Mutating a minibinder against a Thermofilaceae GIY-YIG protein

The target was a GIY-YIG domain-containing protein from Thermofilaceae.

Target sequence: MPVLRLVDVTPDTLTLPRKPCVYALLWVRSGKPVPIPRVLAVDPKGILYIASTENLKRRVASNLLKHLQAARQGARTQHRMHAFVIALQYTGMIDKVREDELQLAYKQYPDILTAARVERAVLAAYMKRYGEPPPMNLYLSKKHLLTQPLQPDPELLEALGLPRAT

Starting minibinder: MSDEEVLKRAKEMIKENLGADNVELINMRRREYKEGDVEIRVTHVTFFDKKTGLFYFLSIIES

In silico complex, binder last:
């Protein structure tokens, strides 16, 4: 599973797949994950956000990076911004989490329906271990998660330190 | 609940559940939305614990 620093993602230096993926944004300072206290336990992997996309390159380069830059320059919250950026603004963390402290972990899947099922399985495993969603997944519906198909990927779950029994 | 009541509850929750008893408020922001016919109010609270250097993220849900 690829893991890279968000600041290393440029059009010329790192090519992300234009393919369906599940991805996580990790908080890492000075080479160490930042522990995140949750209701049931402390997340030692620094998982801030989990999502799926039909096109990882577009989602990261055209949305995430662009919207992070705009928000750090004082842009107000907008509904079309990447949900992670909106969450950083709503939690007051936009100036506390530096861009050079963000890492992107991802895995490619055959289609968006598979990626969505895998994403739901990752979120379910996270909630089982920690008692709540990742801190920047502010718009997660528990009802939707519990009523939709899941597809666990043991490799992805292990890499994120999450239980594989779902 | 008022902002003061939400903040008091949030501090009680992190003290009782996580053992953090001296934290700085970083942000508190409320949003409201509907799930079907039910109105839901969520308050997002962020604390910082200088002793550990950790951030605490809570959501207080009212319906």
């Amino acid at each position: 599973m690829p893991v890279l620093r968000l600041v290393d993602v440029t059009p010329d230096t790192l090519t992300l797949p234009r393919k369906p993926c599940v991805y996580a944004l990790l908080w890492v300072r000075s080479g160490k994950p930042v522990p995140i206290p949750r209701v049931l336990a402390v997340d030692p992997k620094g998982i801030l956000y989990i999502a799926s996309t039909e096109n990882l390159k577009r989602r990261v380069a055209s949305n995430l990076l662009k919207h992070l830059q705009a928000a750090r320059q004082g842009a107000r919250t907008q509904h079309r911004m990447h949900a992670f950026v909106i969450a950083l603004q709503y939690t007051g963390m936009i100036d506390k989490v530096r861009e050079d402290e963000l890492q992107l972990a991802y895995k490619q899947y055959p289609d968006i329906l598979t990626a969505a099922r895998v994403e739901r399985a990752v979120l379910a495993a996270y909630m089982k271990r920690y008692g709540e969603p990742p801190p920047m997944n502010l718009y997660l519906s528990k009802k939707h998660l519990l009523t939709q198909p899941l597809q666990p990927d043991p490799e992805l779950l292990e890499a994120l330190g999450l239980p594989r029994a779902t | 609940m008022s902002d003061e009541e939400v903040l008091k509850r949030a501090k009680e929750m992190i003290k009782e559940n996580l053992g953090a008893d001296n934290v700085e408020l970083i942000n508190m922001r409320r949003r409201e939305y509907k799930e079907g016919d039910v109105e839901i109010r969520v308050t997002h609270v962020t604390f910082f614990d200088k002793k550990t250097g950790l951030f605490y993220f809570l959501s207080i849900i009212e319906s």

All structures and outcomes described here were computed by a predictive model, and none was tested experimentally.

The first mutant, p.Arg29His/p.His44Tyr, was predicted to bind better than the starting design and became the template. On the binder's second strand, Tyr44 kept histidine's contact with target Leu138 and added a hydrogen bond to the backbone of target Tyr139. On the first, His29 lay against target Tyr90, as arginine had. Binder Arg31 let go of target Leu138 and Tyr139, while binder Tyr33, Glu35 and Ile40 gathered around the latter. Tyrosine's longer reach plausibly helped, though neither mutation was tested alone.

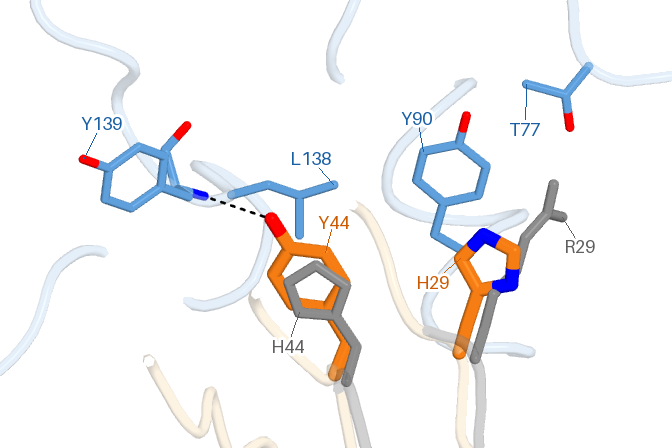
The p.Arg29His/p.His44Tyr sites, with old side chains in gray, new ones in orange, and target Thr77, Tyr90, Leu138 and Tyr139 in blue. Dashes in these pictures mark polar contacts in a single prediction; the text follows the consensus of the predictions, so the two can differ.

With p.Phe55Tyr/p.Tyr56Glu, predicted affinity decreased sharply. In the template's third strand, Phe55 touched target Trp27, Met93 and Lys96, and Tyr56 covered target Pro37. The mutant could not be placed reliably. Either a hydroxyl in the first site or a carboxylate against the proline could have been responsible.

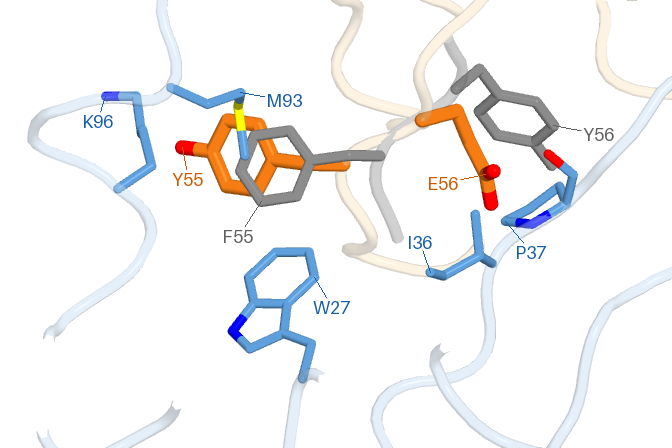
Mutant p.Phe55Tyr/p.Tyr56Glu laid onto the template's pose, near target Trp27, Pro37, Met93 and Lys96.

The p.Glu35Ser/p.Tyr44Pro mutant was predicted to bind worse. Binder Pro44 still met target Leu138, but both mutated positions lost their hydrogen bonds to target Tyr139, and binder Ile40, Val42 and Ile61 came away from it too. Serine was probably too short to reach, and proline, lacking a backbone NH, may have disturbed the strand.

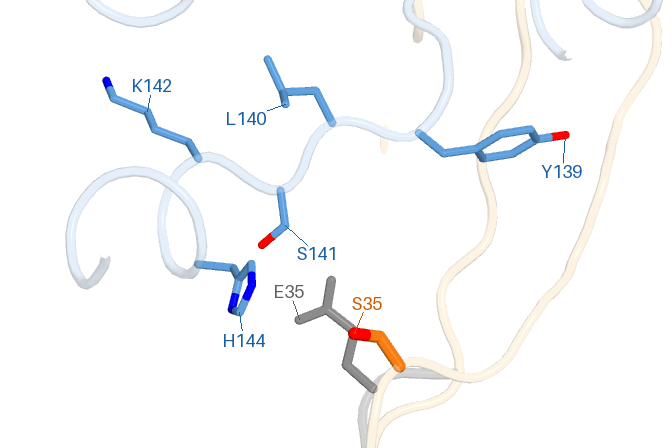
The p.Glu35Ser site beside target Tyr139, Leu140 and Ser141.

Mutant p.Asn17Ser/p.Asn27Asp brought a large decrease in predicted affinity, and no dependable complex emerged. Asn17, on the binder's helix, had only grazed target Val39, whereas Asn27 had hydrogen-bonded to the backbone of target Tyr90 and rested against Thr91 and Gly92. That made Asp27 the likelier culprit, since a carboxylate cannot donate a hydrogen bond and sits poorly near backbone carbonyls.

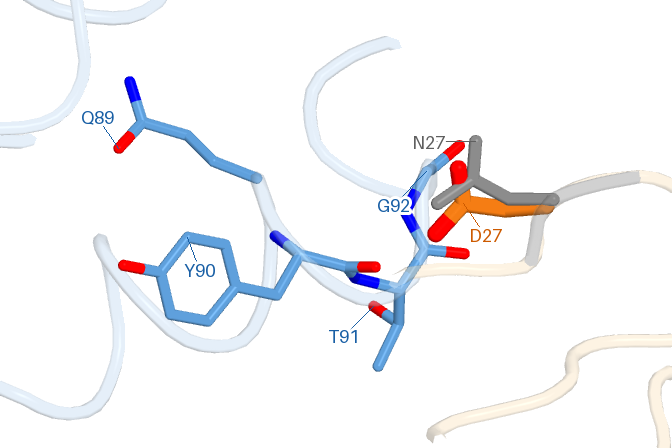
Mutation p.Asn27Asp superposed on the template's pose, with target Gln89 through Gly92.

For p.Ile40Phe/p.Leu54Ile, predicted affinity hardly moved, and the template was kept. Binder Phe40 took over isoleucine's contact with target Tyr139, while Ile54 held target Pro37 but lost Pro35. Other contacts shifted both ways, with binder Ile26 gaining target Gly92 and Lys96 and binder Phe57 losing target Thr91, so the changes may have cancelled.

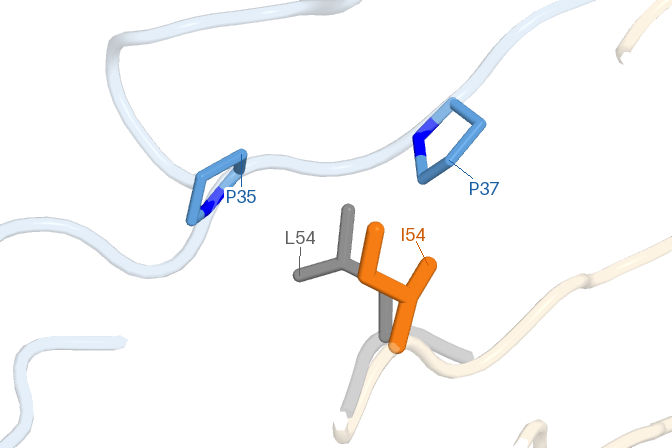
The p.Leu54Ile site with target Pro35 and Pro37.

Mutant p.Arg31Ala/p.Ile40Thr was predicted to bind about as well as the template. Binder Ala31 gave up arginine's hydrogen bond and most of its contact with target Tyr90, but binder Tyr44 now leaned on that residue, perhaps compensating. Thr40 still reached target Tyr139, suggesting that this position did not need a large hydrophobic group.

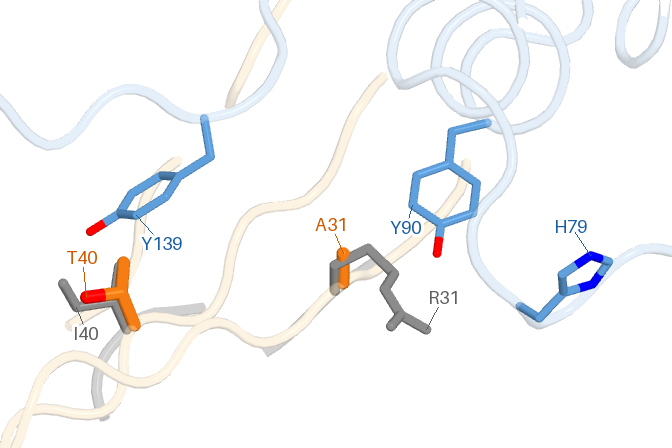
Mutations p.Arg31Ala/p.Ile40Thr with target His79, Tyr90 and Tyr139.

Introducing p.Asn17Thr/p.His29Met left predicted affinity essentially unchanged. Binder Thr17 remained at the fringe of target Val39, and Met29 replaced histidine against target Tyr90. Arginine, histidine and methionine had now all made that contact, so it seemed to depend little on a particular chemistry.

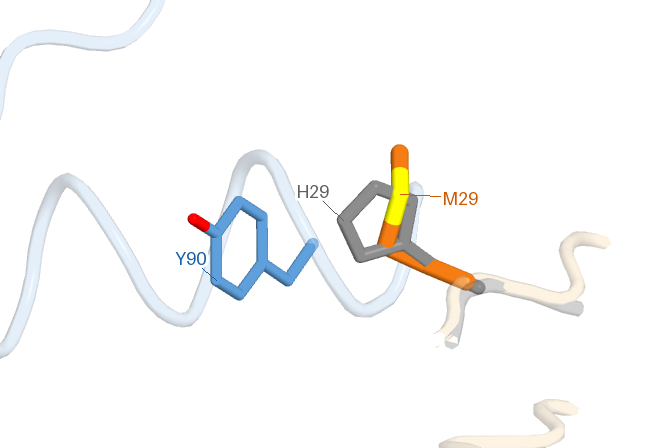
The p.His29Met site next to target Tyr90.

With p.Val42Phe/p.Phe57Trp, predicted affinity decreased. Binder Phe57 had sat among target Ile36, Thr91, Met93, Pro135 and Met136, its backbone hydrogen-bonded to target Arg38. Tryptophan kept all of this and added target Trp27. Binder Phe42, however, lost valine's contact with target Tyr139, and binder Tyr33, Glu35 and Ile40 lost interactions there too. The damage seemed to lie around that tyrosine, although either larger side chain could have caused it.

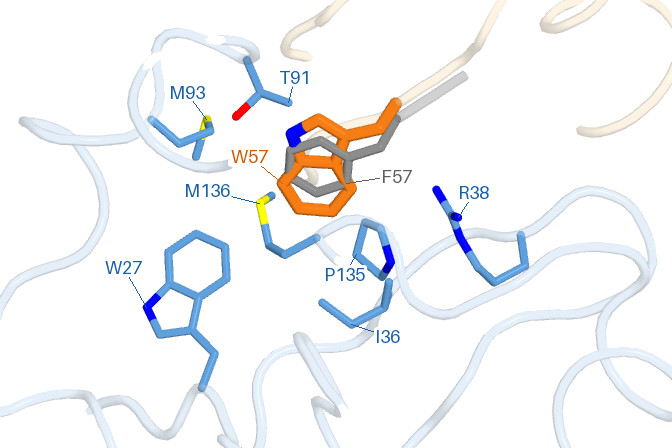
Mutation p.Phe57Trp among target Trp27, Ile36, Arg38, Thr91, Met93, Pro135 and Met136.

The pair p.Glu35Arg/p.Phe55Tyr made little difference to predicted affinity. Binder Arg35 still hydrogen-bonded to target Tyr139 despite the reversed charge, and Tyr55 retained the ring's contacts with target Trp27, Met93 and Lys96. Because the hydroxyl was tolerated here, Glu56 became the likelier cause of the earlier p.Phe55Tyr/p.Tyr56Glu result.

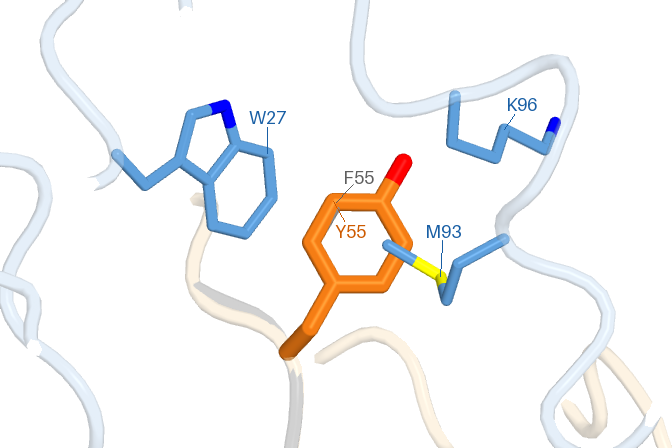
The p.Phe55Tyr site with target Trp27, Met93 and Lys96.

With p.Asn17Val/p.Glu35Ala, the design was predicted to bind much as before. Binder Val17 made fuller contact with target Val39, while Ala35 lost the hydrogen bond to target Tyr139 and the contact with Ser141. Unless valine offset a real loss, Glu35 was dispensable, which pointed to the proline as the trouble in p.Glu35Ser/p.Tyr44Pro.

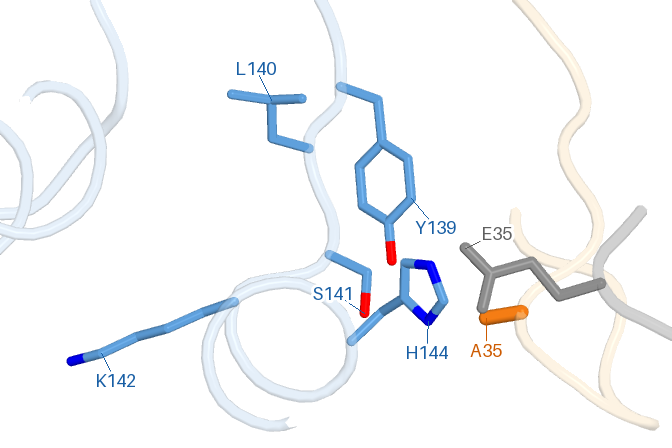
Mutation p.Glu35Ala beside target Tyr139, Leu140 and Ser141.

Mutant p.Tyr44Ile/p.Phe55Leu was predicted to bind far worse, and its position on the target was uncertain. It removed two binder rings at once, one from target Leu138 and Tyr139, the other from target Trp27, Met93 and Lys96. Branched aliphatic groups apparently could not stand in for both, though the blame could not be divided.

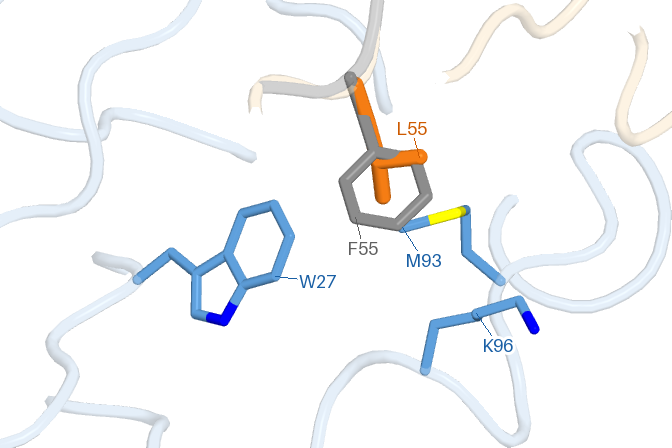
Mutation p.Phe55Leu overlaid on the template's pose, with target Trp27, Met93 and Lys96.

After p.Phe55Met/p.Tyr56Lys, predicted affinity decreased steeply, leaving no trustworthy arrangement to inspect. Flexible chains had replaced the binder's adjacent rings, which had faced target Trp27, Met93 and Lys96 on one side and Pro37 on the other. Aromatic faces stack well against proline and tryptophan, and losing them was a plausible cause.

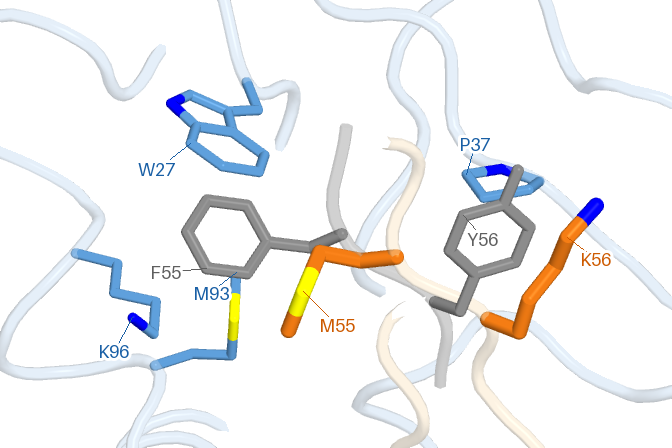
Mutations p.Phe55Met/p.Tyr56Lys with target Trp27, Pro37, Met93 and Lys96.

Making p.Asn17His/p.Gly36Ser produced no appreciable change in predicted affinity. Binder His17 only brushed target Val39, like the asparagine before it, and binder loop position 36 made no lasting contact as either glycine or serine. Both appeared peripheral to the interface.

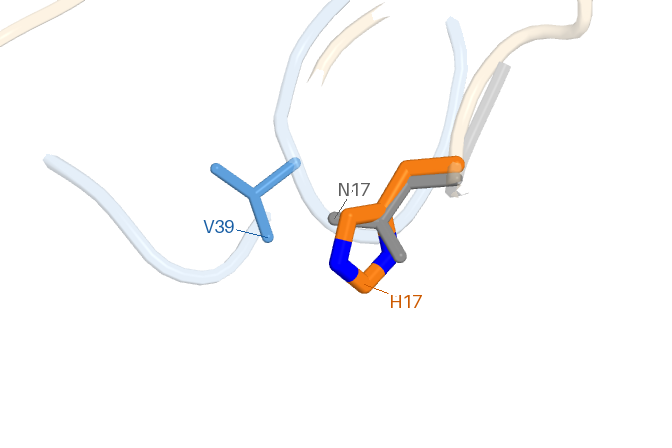
The p.Asn17His site near target Val39.

For p.Leu54Asn/p.Phe57Asp, predicted affinity decreased greatly, and the binder found no well-defined place on the target. Binder Leu54 had covered target Pro35 and Pro37, and Phe57 had filled the mostly nonpolar pocket lined by target Ile36, Met93, Pro135 and Met136. Both replacements were polar, and burying a short, charged aspartate where the ring had been would probably have been especially costly.

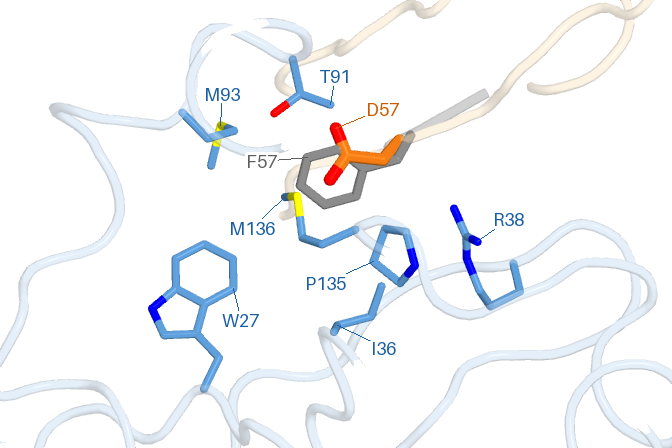
Mutation p.Phe57Asp laid onto the template's pose, among target Ile36, Arg38, Thr91, Met93, Pro135 and Met136.

The p.Asn17Ala/p.Asn27Lys mutant was predicted to bind on a par with the template, which again stayed. Binder Ala17 had no stable contact, while Lys27 lay along target Tyr90, Thr91 and Gly92 and hydrogen-bonded to the backbone of target Gln89 instead of Tyr90. Set beside the Asp27 mutant, this suggested that the stretch wanted a hydrogen-bond donor and could accept a long one.

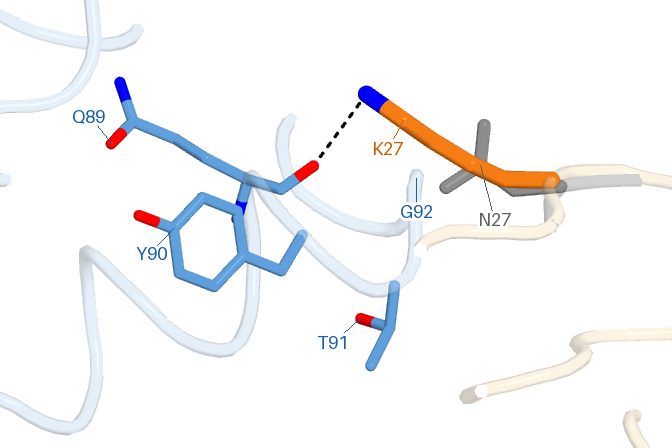
Mutation p.Asn27Lys with target Gln89, Tyr90, Thr91 and Gly92.

With p.Leu18His/p.Arg31Glu, predicted affinity increased, and this mutant became the template. On the binder's helix, Leu18 had simply rested against target Arg38, whereas His18 hydrogen-bonded to that residue's backbone and touched target Pro37. Binder Glu31 both contacted and hydrogen-bonded to target Tyr90, as arginine had. Histidine, offering a flat ring with polar nitrogens, made the more visible difference, but the charge reversal could also have contributed.

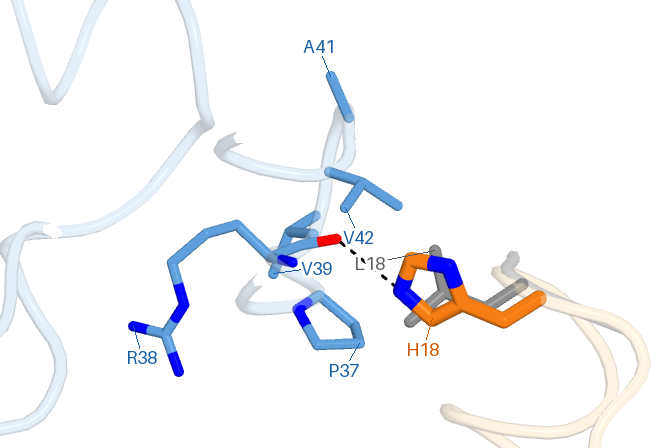
The p.Leu18His site with target Pro37, Arg38, Val39, Ala41 and Val42.

Against this template, p.Tyr56Arg/p.Phe57Tyr was predicted to bind much worse and gave no convincing complex. Binder Arg56 took the aromatic ring away from target Pro37, and Tyr57 would have brought a hydroxyl into the largely nonpolar site around target Met93, Pro135 and Met136. Either might have been enough.

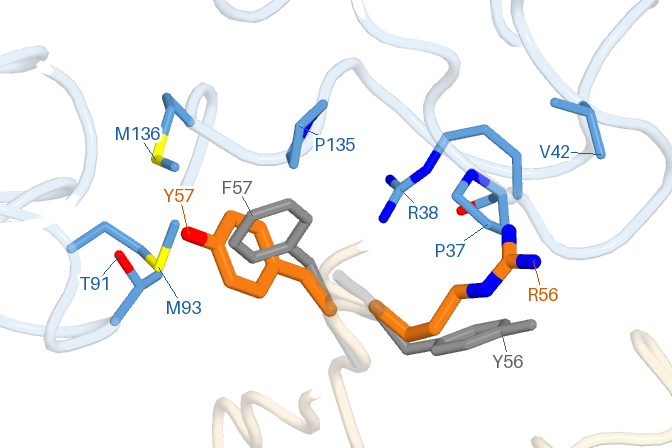
Mutant p.Tyr56Arg/p.Phe57Tyr superposed on the template's pose, with target Pro37, Arg38, Thr91, Met93, Pro135 and Met136.

Combining p.Asn27Gly/p.Tyr56His caused a sharp decrease in predicted affinity, and the mutant's orientation was too doubtful to read contacts from. Binder Gly27 had no side chain to offer the backbone of target Tyr90 and may have loosened the first strand. Binder His56 would have presented a smaller, more polar ring to target Pro37. The two effects could not be separated.

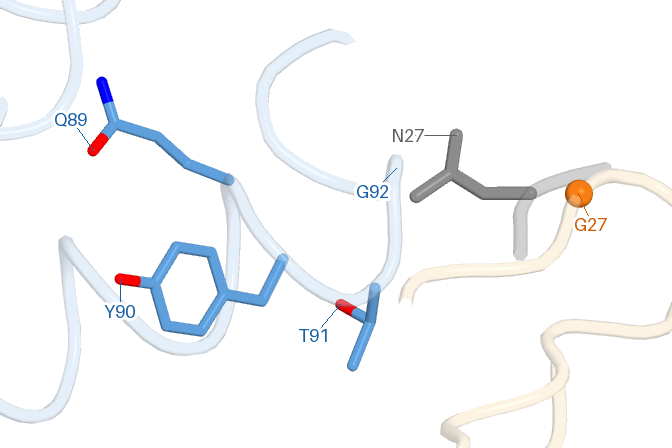
Mutation p.Asn27Gly overlaid on the template's pose, with target Gln89, Tyr90, Thr91 and Gly92.

Mutant p.Leu54Gly/p.Phe57Gln was predicted to bind far worse. Binder Gly54 no longer touched target Pro35 or Pro37. Binder Gln57 kept the backbone hydrogen bond to target Arg38 and still met Thr91 and Pro135, but lost target Ile36, Met93 and Met136. That hydrogen bond apparently could not make up for the missing nonpolar contacts at the two positions.

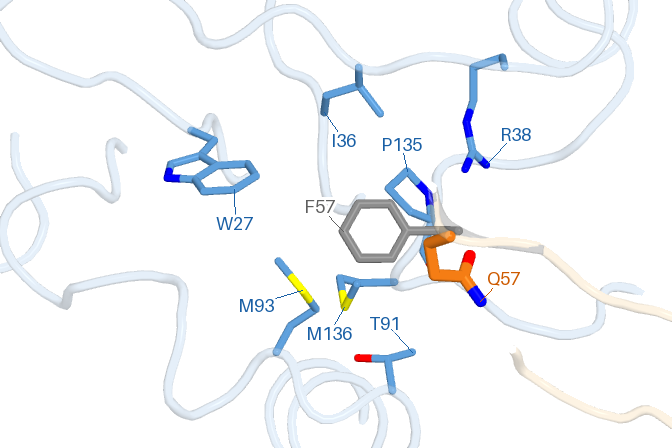
The p.Phe57Gln site among target Ile36, Arg38, Thr91, Met93, Pro135 and Met136.

The best design overall carried p.Leu18His/p.Arg29His/p.Arg31Glu/p.His44Tyr. It was predicted to bind better than the starting minibinder, and its interface was modelled with confidence.

Final minibinder: MSDEEVLKRAKEMIKENHGADNVELINMHREEYKEGDVEIRVTYVTFFDKKTGLFYFLSIIES

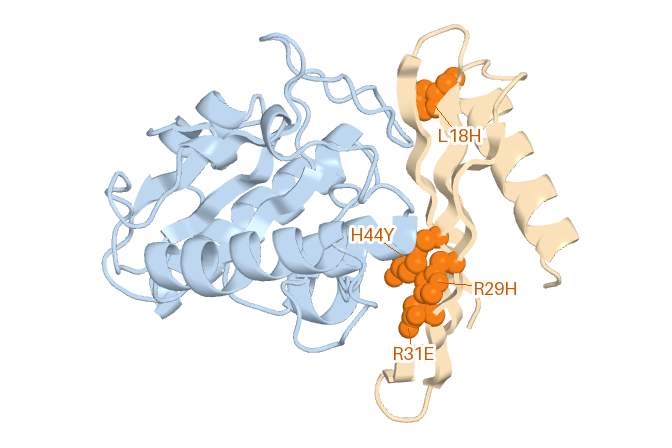
The whole final complex, with the target in pale blue, the binder in pale orange, and the side chains that differ from the start as orange spheres.

The predictions favored a binder whose third strand supplied a nonpolar core: leucine or isoleucine at 54 and tyrosine at 56 against target Pro37, phenylalanine or tyrosine at 55 against target Trp27, Met93 and Lys96, and phenylalanine at 57 in the pocket around target Ile36, Met93, Pro135 and Met136. Around that core they favored side chains able to hydrogen-bond to the target's backbone, with binder His18 reaching target Arg38, asparagine or lysine at 27 reaching target Tyr90 or Gln89, and the unmutated Thr46 reaching target Thr91. Tyrosine suited binder position 44, where it finally lay against target Tyr90 and Leu138, while binder His29 and Glu31 also met target Tyr90. Binder positions 17, 29, 35 and 40 accepted varied chemistry.

Since every mutant carried two mutations, the warnings for single binder positions remained inferences. The predictions disfavored charge at 56, polar side chains at 57, glycine or asparagine at 54, loss of the ring at 44 or 55, and aspartate or glycine at 27. They also went against proline in the second strand and against enlarging positions 42 and 57 together.